Substitutions in a minibinder against a betaproteobacterial transporter

The target, a transporter from Betaproteobacteria or possibly one domain of it: MSRLIQTSILFVLLTFSAHAEYAEHAKISVQNAWIRPTVPLQKVTGAFMTITSTTAARLVGMTSPVADHVEIHEMLVENDIMKMRAVPSLPLTADKSLELKPGGYHVMLFGLHQQVKAGDSVPLTLIIEDSNKKRTSVTVKAAAKSATAY

The starting minibinder, 64 residues long: QVFEFDPDVIEALKALSKNLSPEEFADLVMEIFMKAADENGKEVEIKIPPEIVKEFEEFKKEEQ

Predicted complex (target, then binder):
């Protein structure tokens, strides 16, 4: 009786530990991913999206096969000088959206291998670090939008 | 390195800001910065008129 009970408790504890570990993995949702089209020979462009995570995490990087490198930037103004500045990471608060938008936090793609044409679908890979310091990748397709009417 | 717009570009930006939504104006400003970054191969800094800065900062506050 006692050995059977001890064995059952051990299996339950192992099952609980496995479930707890899986429950800490963030589910990342990306909405409205888009990228600015370029003219021929242009090597720099920007991309934008809204990111939601089910648990606390960090956006720690981004890559794309269409560019030499991708950086997360912020836009700021100091003494009438407008700047873009790379940031190493951005926090994702559980069940809150992070907007990457023109004029705010955004994605910069440098060293484009080819022109981005309106209507193209451009893969962007988000690198997410969870609360356990584990990194995962989420790939989304950014729509290349024509410039809006001004 | 800090760039400045030509006066004609500043006048065009002022006129466009009156006819664009805050989101459309932020997008236009981003396009200008991305083109400047492309020409220089790196991040750029641009001195802009205070009235344009004010509109941009008000847009950012509304989105926070």
């Amino acid at each position: 009786m006692s050995r059977l009970i001890q064995t059952s408790i051990l299996f339950v504890l192992l099952t609980f530990s496995a479930h707890a570990e899986y429950a800490e993995h963030a589910k990342i949702s990306v909405q409205n991913a888009w990228i600015r089209p370029t003219v021929p020979l242009q090597k720099v462009t920007g991309a934008f999206m809204t990111i939601t995570s089910t648990t606390a995490a960090r956006l720690v990087g981004m890559t794309s096969p269409v560019a030499d490198h991708v950086e997360i930037h912020e836009m700021l103004v100091e003494n009438d000088i407008m700047k873009m500045r790379a940031v190493p990471s951005l926090p994702l608060t559980a069940d809150k959206s992070l907007e990457l938008k023109p004029g705010g936090y955004h994605v910069m793609l440098f060293g484009l291998h080819q022109q981005v044409k309106a209507g193209d679908s451009v893969p962007l890979t988000l690198i997410i670090e969870d609360s356990n310091k584990k990194r995962t990748s989420v790939t989304v397709k950014a729509a290349a939008k024509s410039a809006t009417a001004y | 390195q800090v760039f400045e717009f030509d006066p004609d570009v500043i006048e065009a930006l002022k006129a466009l800001s009156k006819n664009l939504s805050p989101e459309e104006f932020a997008d236009l400003v981003m396009e200008i910065f991305m083109k400047a970054a492309d020409e220089n191969g790196k991040e750029v800094e641009i001195k802009i008129p205070p009235e344009i800065v004010k509109e941009f900062e008000e847009f950012k506050k509304e989105e926070q």

The site spans several target strands and their adjoining loops. It combines nonpolar side chains, including F48, M75, M82, M84 and M108, with charged ones such as R36, E71, K83 and K101. The binder meets it mainly with helix 2, the loop that follows, and helix 3. All structures and outcomes here are computed predictions rather than measurements. Each trial modifies the parent sequence, meaning the best design so far, and is judged against it.

1. Does M30K compromise recognition of the target? Binder M30, in helix 2, nestles among target F48, M75, M84, P102, G103 and H106. Result: Yes, predicted recognition is severely compromised, and the parent stays. No reliable bound arrangement emerges, probably because lysine brings a positive charge into a largely nonpolar pocket near target R36.

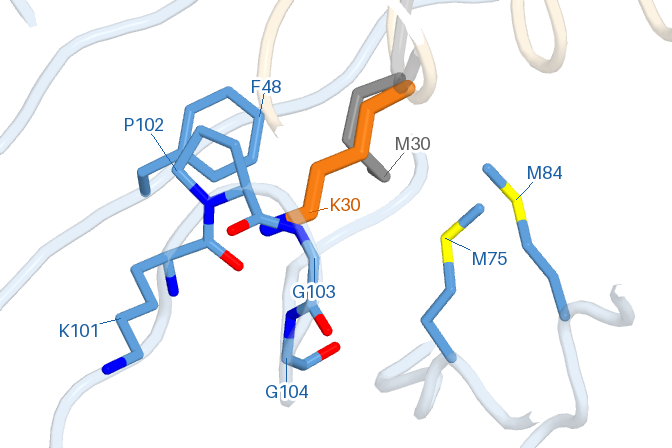
M30K is placed on the parent's pose, with the old side chain gray, the new one orange, and target residues including F48, M75 and M84 blue. These views use one predicted model apiece and draw its polar contacts as dashes; some don't hold up in repeat predictions, and the text doesn't count them.

2. Would M30F, E45Y and I48L disrupt binding to the target? Binder M30 fills the pocket, while in the loop E45 touches target K83, and I48 touches target M82 and shares a backbone hydrogen bond with D80. Result: No, predicted binding looks undisturbed, though no better, so the parent is kept. F30 reaches target R36, G46 and M108, and Y45 adds target I81. However, binder M34 loses target G46 and M108, and L48 lacks the backbone bond, so gains and losses may cancel.

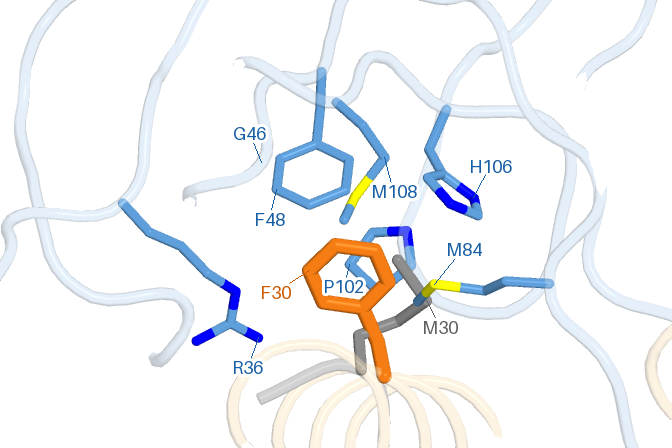
M30F is shown with target R36, F48, M84 and M108.

3. Are V44H and E45Y tolerated without loss of affinity? In the binder's loop, V44 only grazes target M82, K83 and M84, and E45 rests against K83. Result: No, predicted affinity drops, and neither is kept. The variant cannot be placed with confidence, so contacts offer no explanation. E45Y was part of a neutral combination in trial 2, which casts suspicion on the more polar histidine without proving it responsible.

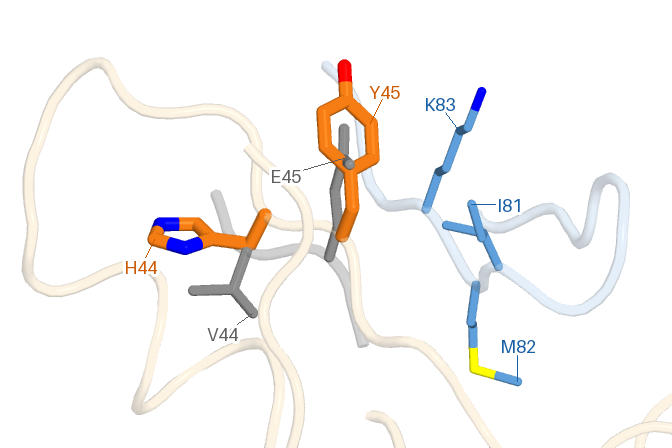
V44H and E45Y appear beside target I81, M82 and K83.

4. Do D27A, F33E and M34D compromise recognition? Along helix 2, D27 forms a salt bridge with target R36 and touches P102, F33 lies against target M75, M82 and M84, and M34 meets target R36, T45, G46 and M108. Result: Yes, modelled recognition suffers greatly, and the set is dropped. No dependable complex is predicted. Removing a salt bridge while putting two carboxylates against mostly nonpolar surface is a likely cause, though the effects cannot be separated.

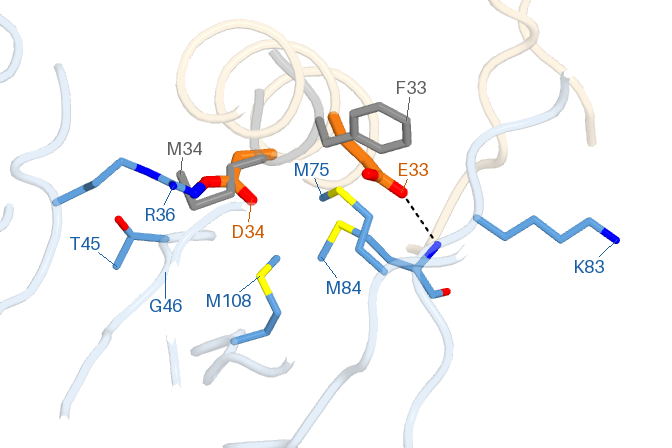
F33E and M34D are drawn with target R36, M75, M84 and M108.

5. Would M34I disrupt binding? Binder M34 extends from helix 2 to target R36, T45, G46 and M108. Result: No, it enhances predicted binding and enters the parent sequence. I34 keeps target T45 and M108 and trades R36 and G46 for V44, while binder M30 loses target G103. A shorter, branched side chain may fit this strand surface with less flexibility to give up on binding.

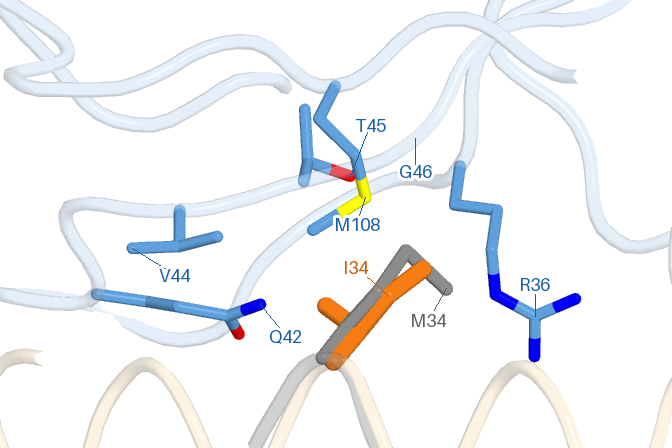
M34I is shown among target R36, V44, T45 and M108.

6. Are A26I, F33Y and I46K tolerated without loss of affinity? In helix 2, A26 skims target P102 and G103, and F33 contacts target M75, M82, K83 and M84. Loop residue I46 pairs its backbone with that of target M82. Result: No, computed affinity falls, and the parent stands. I26 touches target P102, Y33 hydrogen bonds to the target M82 backbone, and K46 preserves the pairing. Losses elsewhere, including the salt bridge from binder E45 to target K83, may outweigh the new bond.

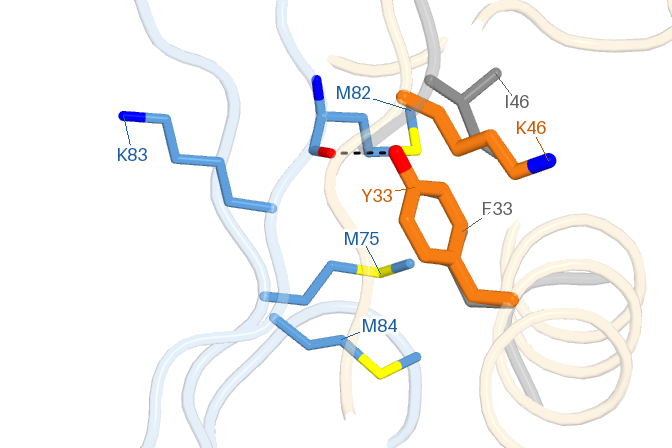
F33Y and I46K appear with target M75, M82, K83 and M84.

7. Do D27L and F56L compromise recognition? Binder D27 bridges to target R36 and touches P102, while F56 in helix 3 covers target M75, V77, M82 and G103. Result: Yes, predicted recognition is compromised, and both are discarded. L27 touches target W34 and P102 but cannot form the salt bridge, and L56 reaches only target M82. Either the missing charge pair or the reduced nonpolar coverage could be responsible.

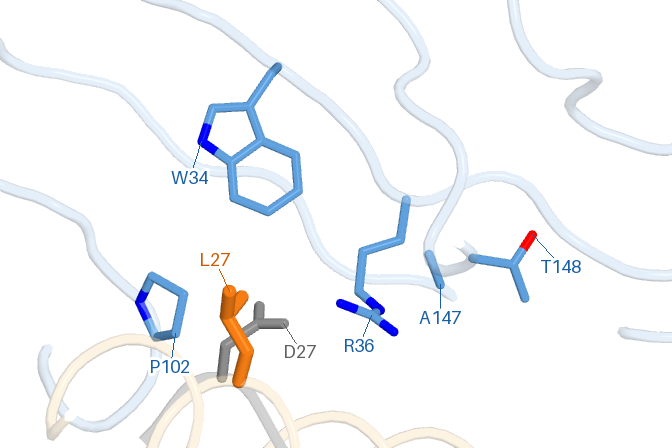
D27L is drawn beside target W34, R36 and P102.

8. Would M30N and F33M disrupt binding? In helix 2, M30 contacts target F48, M75, M84, P102 and H106, and F33 contacts target M75, M82, K83 and M84. Result: No, the pair enhances modelled binding, and both are carried forward. N30 hydrogen bonds to target R36 while still touching F48, M75 and P102, and M33 retains target M82, K83 and M84. Target R36 also gains a bond to the backbone of binder D27 but loses its salt bridge with binder E31. A small neutral amide may suit the pocket's polar edge, although neither substitution is tested alone.

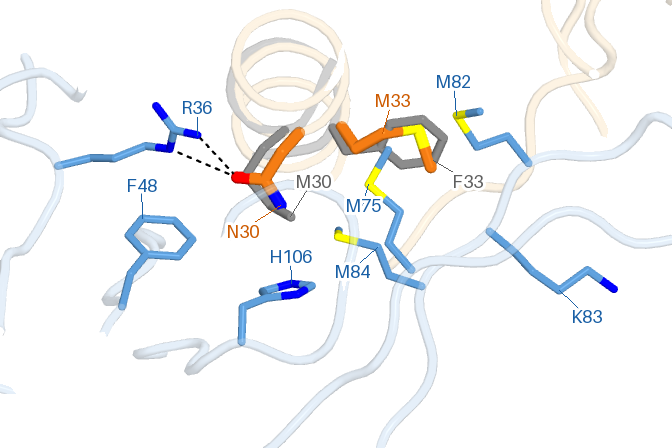
M30N and F33M are shown with target R36, F48, M75, M82 and M84.

9. Are E31F, D38M and I46V tolerated without loss of affinity? In helix 2, E31 leans on target R36, and D38 touches target Q42 and V44 and hydrogen bonds to the backbone of K43 and V44. Binder I46 pairs with the target M82 backbone. Result: No, predicted affinity falls sharply, and the parent is unchanged. F31 and V46 keep their predecessors' contacts, but M38 loses the hydrogen bonds. That loss is a plausible cause, as is removing negative charge beside target R36.

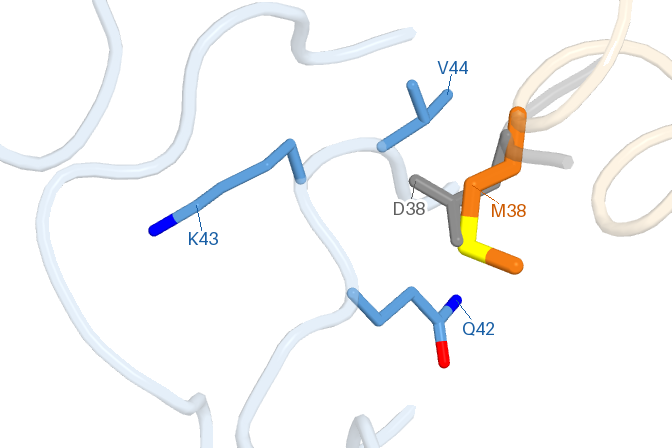
D38M appears next to target Q42, K43 and V44.

10. Do D27E and N30R compromise recognition? Binder D27 and N30 both bond to target R36 and touch P102, and N30 also meets target F48 and M75. Result: Yes, computed recognition is far poorer, and neither is retained. The binder has no convincing placement. Arginine probably crowds the pocket and repels target R36, echoing the lysine in trial 1, though the longer acid at binder position 27 may contribute.

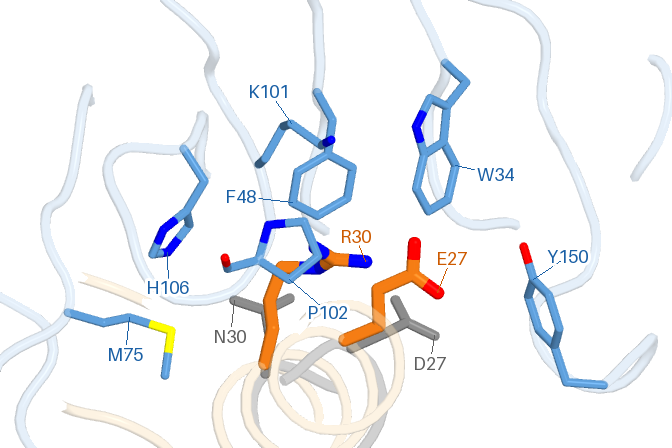
D27E and N30R are drawn with target W34, F48, M75 and P102.

11. Would K35G and D38Y disrupt binding? In helix 2, K35 just brushes target Q42, while D38 bonds to the backbone of target K43 and V44. Result: Yes, predicted binding is badly disrupted, so the parent remains. G35 makes no lasting contact, and Y38 lies against target L41 and Q42 without the hydrogen bonds. Aspartate's fit to that backbone again seems to matter, and glycine may also loosen the helix.

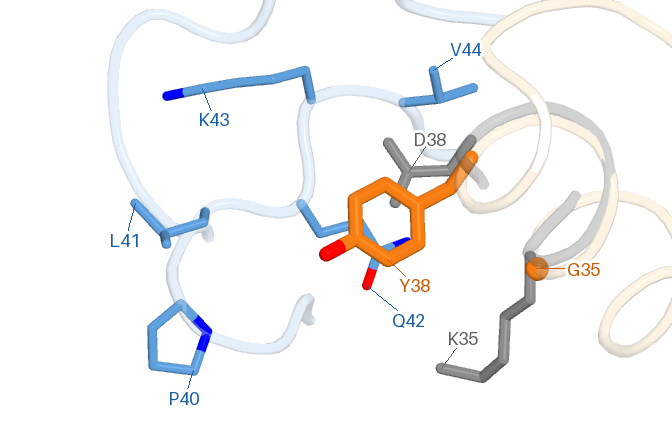
K35G and D38Y are shown near target L41, Q42, K43 and V44.

12. Is I46V alone tolerated without loss of affinity? Binder I46, in the loop, shares a backbone hydrogen bond with target M82. Result: Yes, and predicted affinity even improves, so V46 joins the parent sequence. The backbone bond persists. Binder K42 gains a salt bridge to target E71 and contact with F110, while binder E43 leaves target H73 and the like-charged E71. The benefit may therefore come indirectly, through a shift in the loop. This also points to E31F or D38M as the trouble in trial 9.

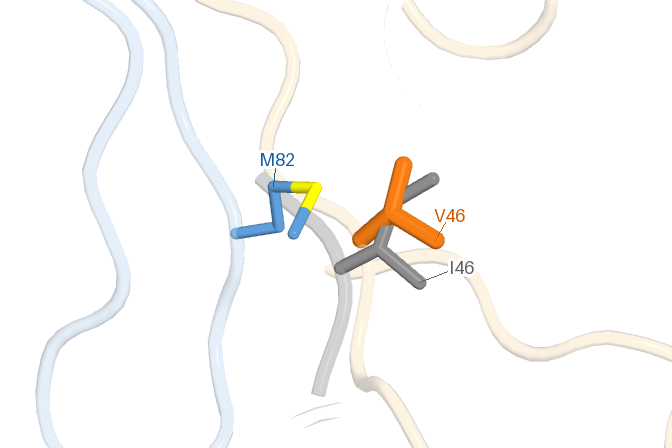
I46V appears with target M82.

13. Does N30F compromise recognition? Binder N30 hydrogen bonds to target R36 and touches F48, M75 and P102. Result: Yes, modelled recognition deteriorates greatly, and N30 stays. F30 touches more of the pocket, adding target G46, M84 and H106, but target R36 loses its hydrogen bonds to binder residue 30 and the D27 backbone. Phenylalanine seemed acceptable in trial 2, where it replaced methionine alongside other changes. Here it displaces a polar network, which is apparently worth more than the extra packing.

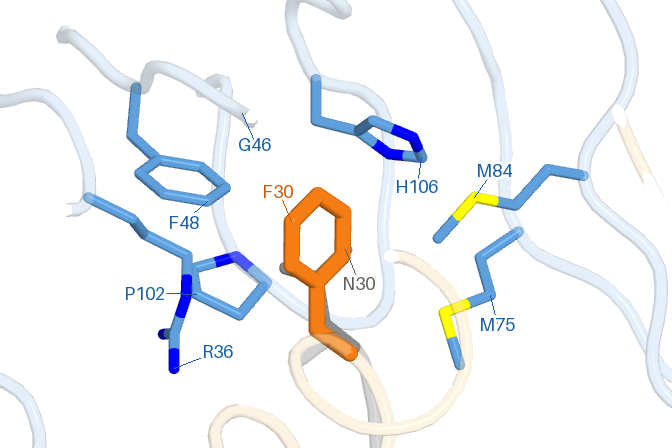
N30F is drawn among target R36, F48, M75, M84 and H106.

14. Would F59W and E63N disrupt binding? In helix 3, F59 rests on target K101 and G103, and E63 also touches K101. Result: Yes, binding is predicted to weaken, and both are set aside. W59 keeps the same partners and N63 hydrogen bonds to target K101, but binder K60 loses its bond to the target G103 backbone, and binder K42 loses target E71 and F110. The larger ring or the loss of an acid near target K101 could be at fault.

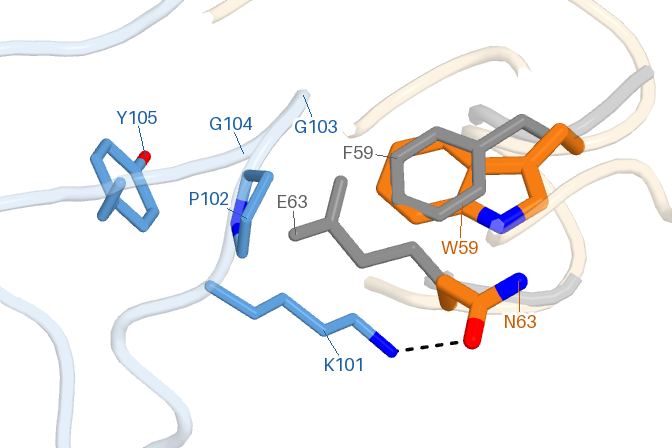
F59W and E63N are shown beside target K101, P102 and G103.

15. Are A37I and F59W tolerated without loss of affinity? A37 in helix 2 makes only faint contact with target V44, M84 and M108, and binder F59 lies on target K101 and G103. Result: No, expected affinity drops steeply, and the parent is retained. No trustworthy bound structure results. Isoleucine may be too large for the space around alanine, but F59W appears in both this setback and the previous one and may share the blame.

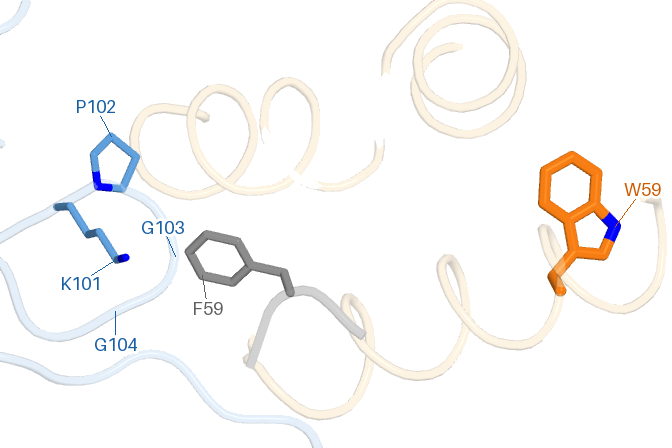
F59W is overlaid on the parent's pose with target K101, P102, G103 and G104.

16. Does E31K compromise recognition? Binder E31, in helix 2, lies against target R36. Result: Yes, predicted recognition is severely compromised, and E31 is kept. The variant finds no clear position on the target. Although E31 forms no salt bridge in this parent, reversing its charge probably repels target R36 and unsettles the bonds around it.

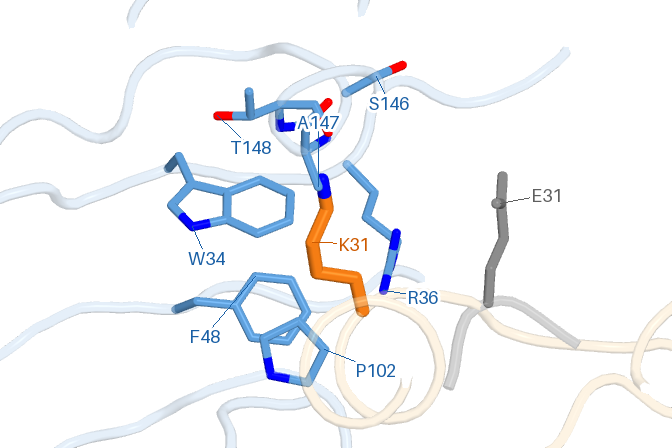
E31K is placed on the parent's pose near target W34, R36 and F48.

17. Would E24Q and F59Q disrupt binding? E24 in helix 2 scarcely reaches target Y150, while F59 in helix 3 covers target K101 and G103. Result: Yes, computed binding weakens, and neither is adopted. Q24 touches target T148, but Q59 has no stable partner. Binder K60 loses its bond to target G103, and binder V29 loses target M75. The phenyl ring may help seat helix 3, although its removal is not tested alone.

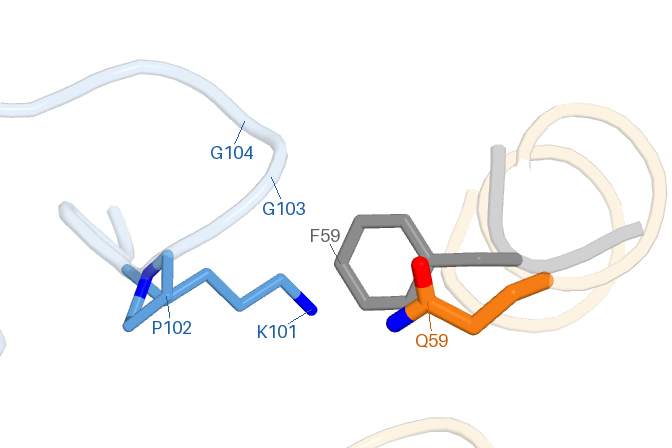
F59Q appears with target K101, P102, G103 and G104.

18. Are V29L, A36L and E45D tolerated without loss of affinity? In helix 2, V29 touches target M75 and M82, and A36 has no consistent target contact. Loop residue E45 touches target I81 and forms a salt bridge with K83. Result: Yes, and predicted affinity even improves, so all three are kept. L29 contacts only target M82, L36 stays off the interface, and D45 touches target I81 and K83 without the bridge. Binder E43 gains target H73 and M84 but nears E71 again, while binder K42 loses target E71 and F110. These contacts do not readily explain the gain. Leucine's greater helix preference compared with valine is one possibility.

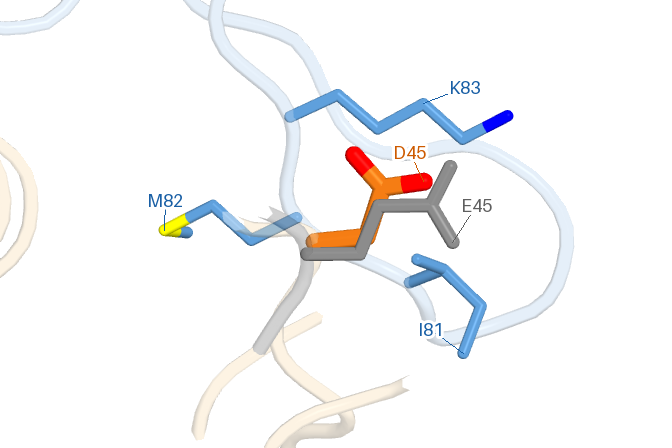
E45D is drawn beside target I81, M82 and K83.

The best design overall carries V29L, M30N, F33M, M34I, A36L, E45D and I46V. It is predicted to bind far better than the start, and its interface is modelled with confidence.

Its sequence: QVFEFDPDVIEALKALSKNLSPEEFADLLNEIMIKLADENGKEVDVKIPPEIVKEFEEFKKEEQ

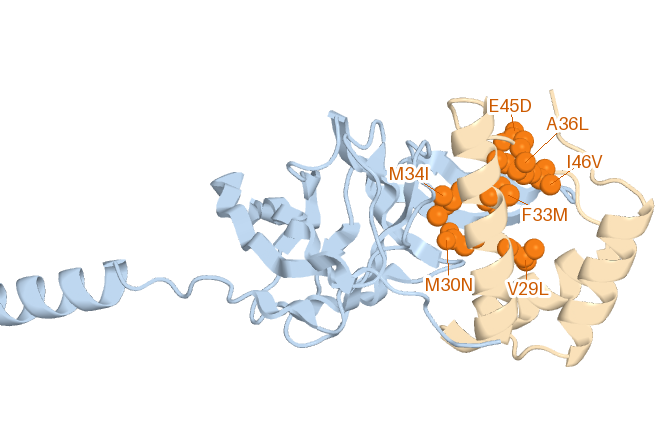
The whole final complex shows the target in pale blue and the binder in pale orange, with side chains that differ from the start as orange spheres.

What does this target want from a binder? The predictions favor a helix that surrounds target R36 with compatible polar groups: an aspartate at binder position 27, a small hydrogen-bonding amide at 30 and an acid at 31. Further along, they favor moderate nonpolar side chains, with binder M33 against target M82 and M84 and binder I34 against target V44 and M108. An aspartate at binder position 38 then bonds to the backbone of target K43 and V44.

In the binder's loop, the favored design pairs the backbones of V46 and I48 with target M82 and D80, with valine preferred over isoleucine at 46. In helix 3, it keeps phenylalanines at 56 and 59, K60 bonded to the target backbone, and E63 beside target K101.

The predictions argue most directly against positive charge at binder positions 30 and 31, and against exchanging N30 for a large ring. Combined substitutions also suggest avoiding acids at 33 and 34, extra bulk at 37, and replacement of D27, D38, F56 or F59. Added contact area does not appear to make up for lost hydrogen bonds around target R36.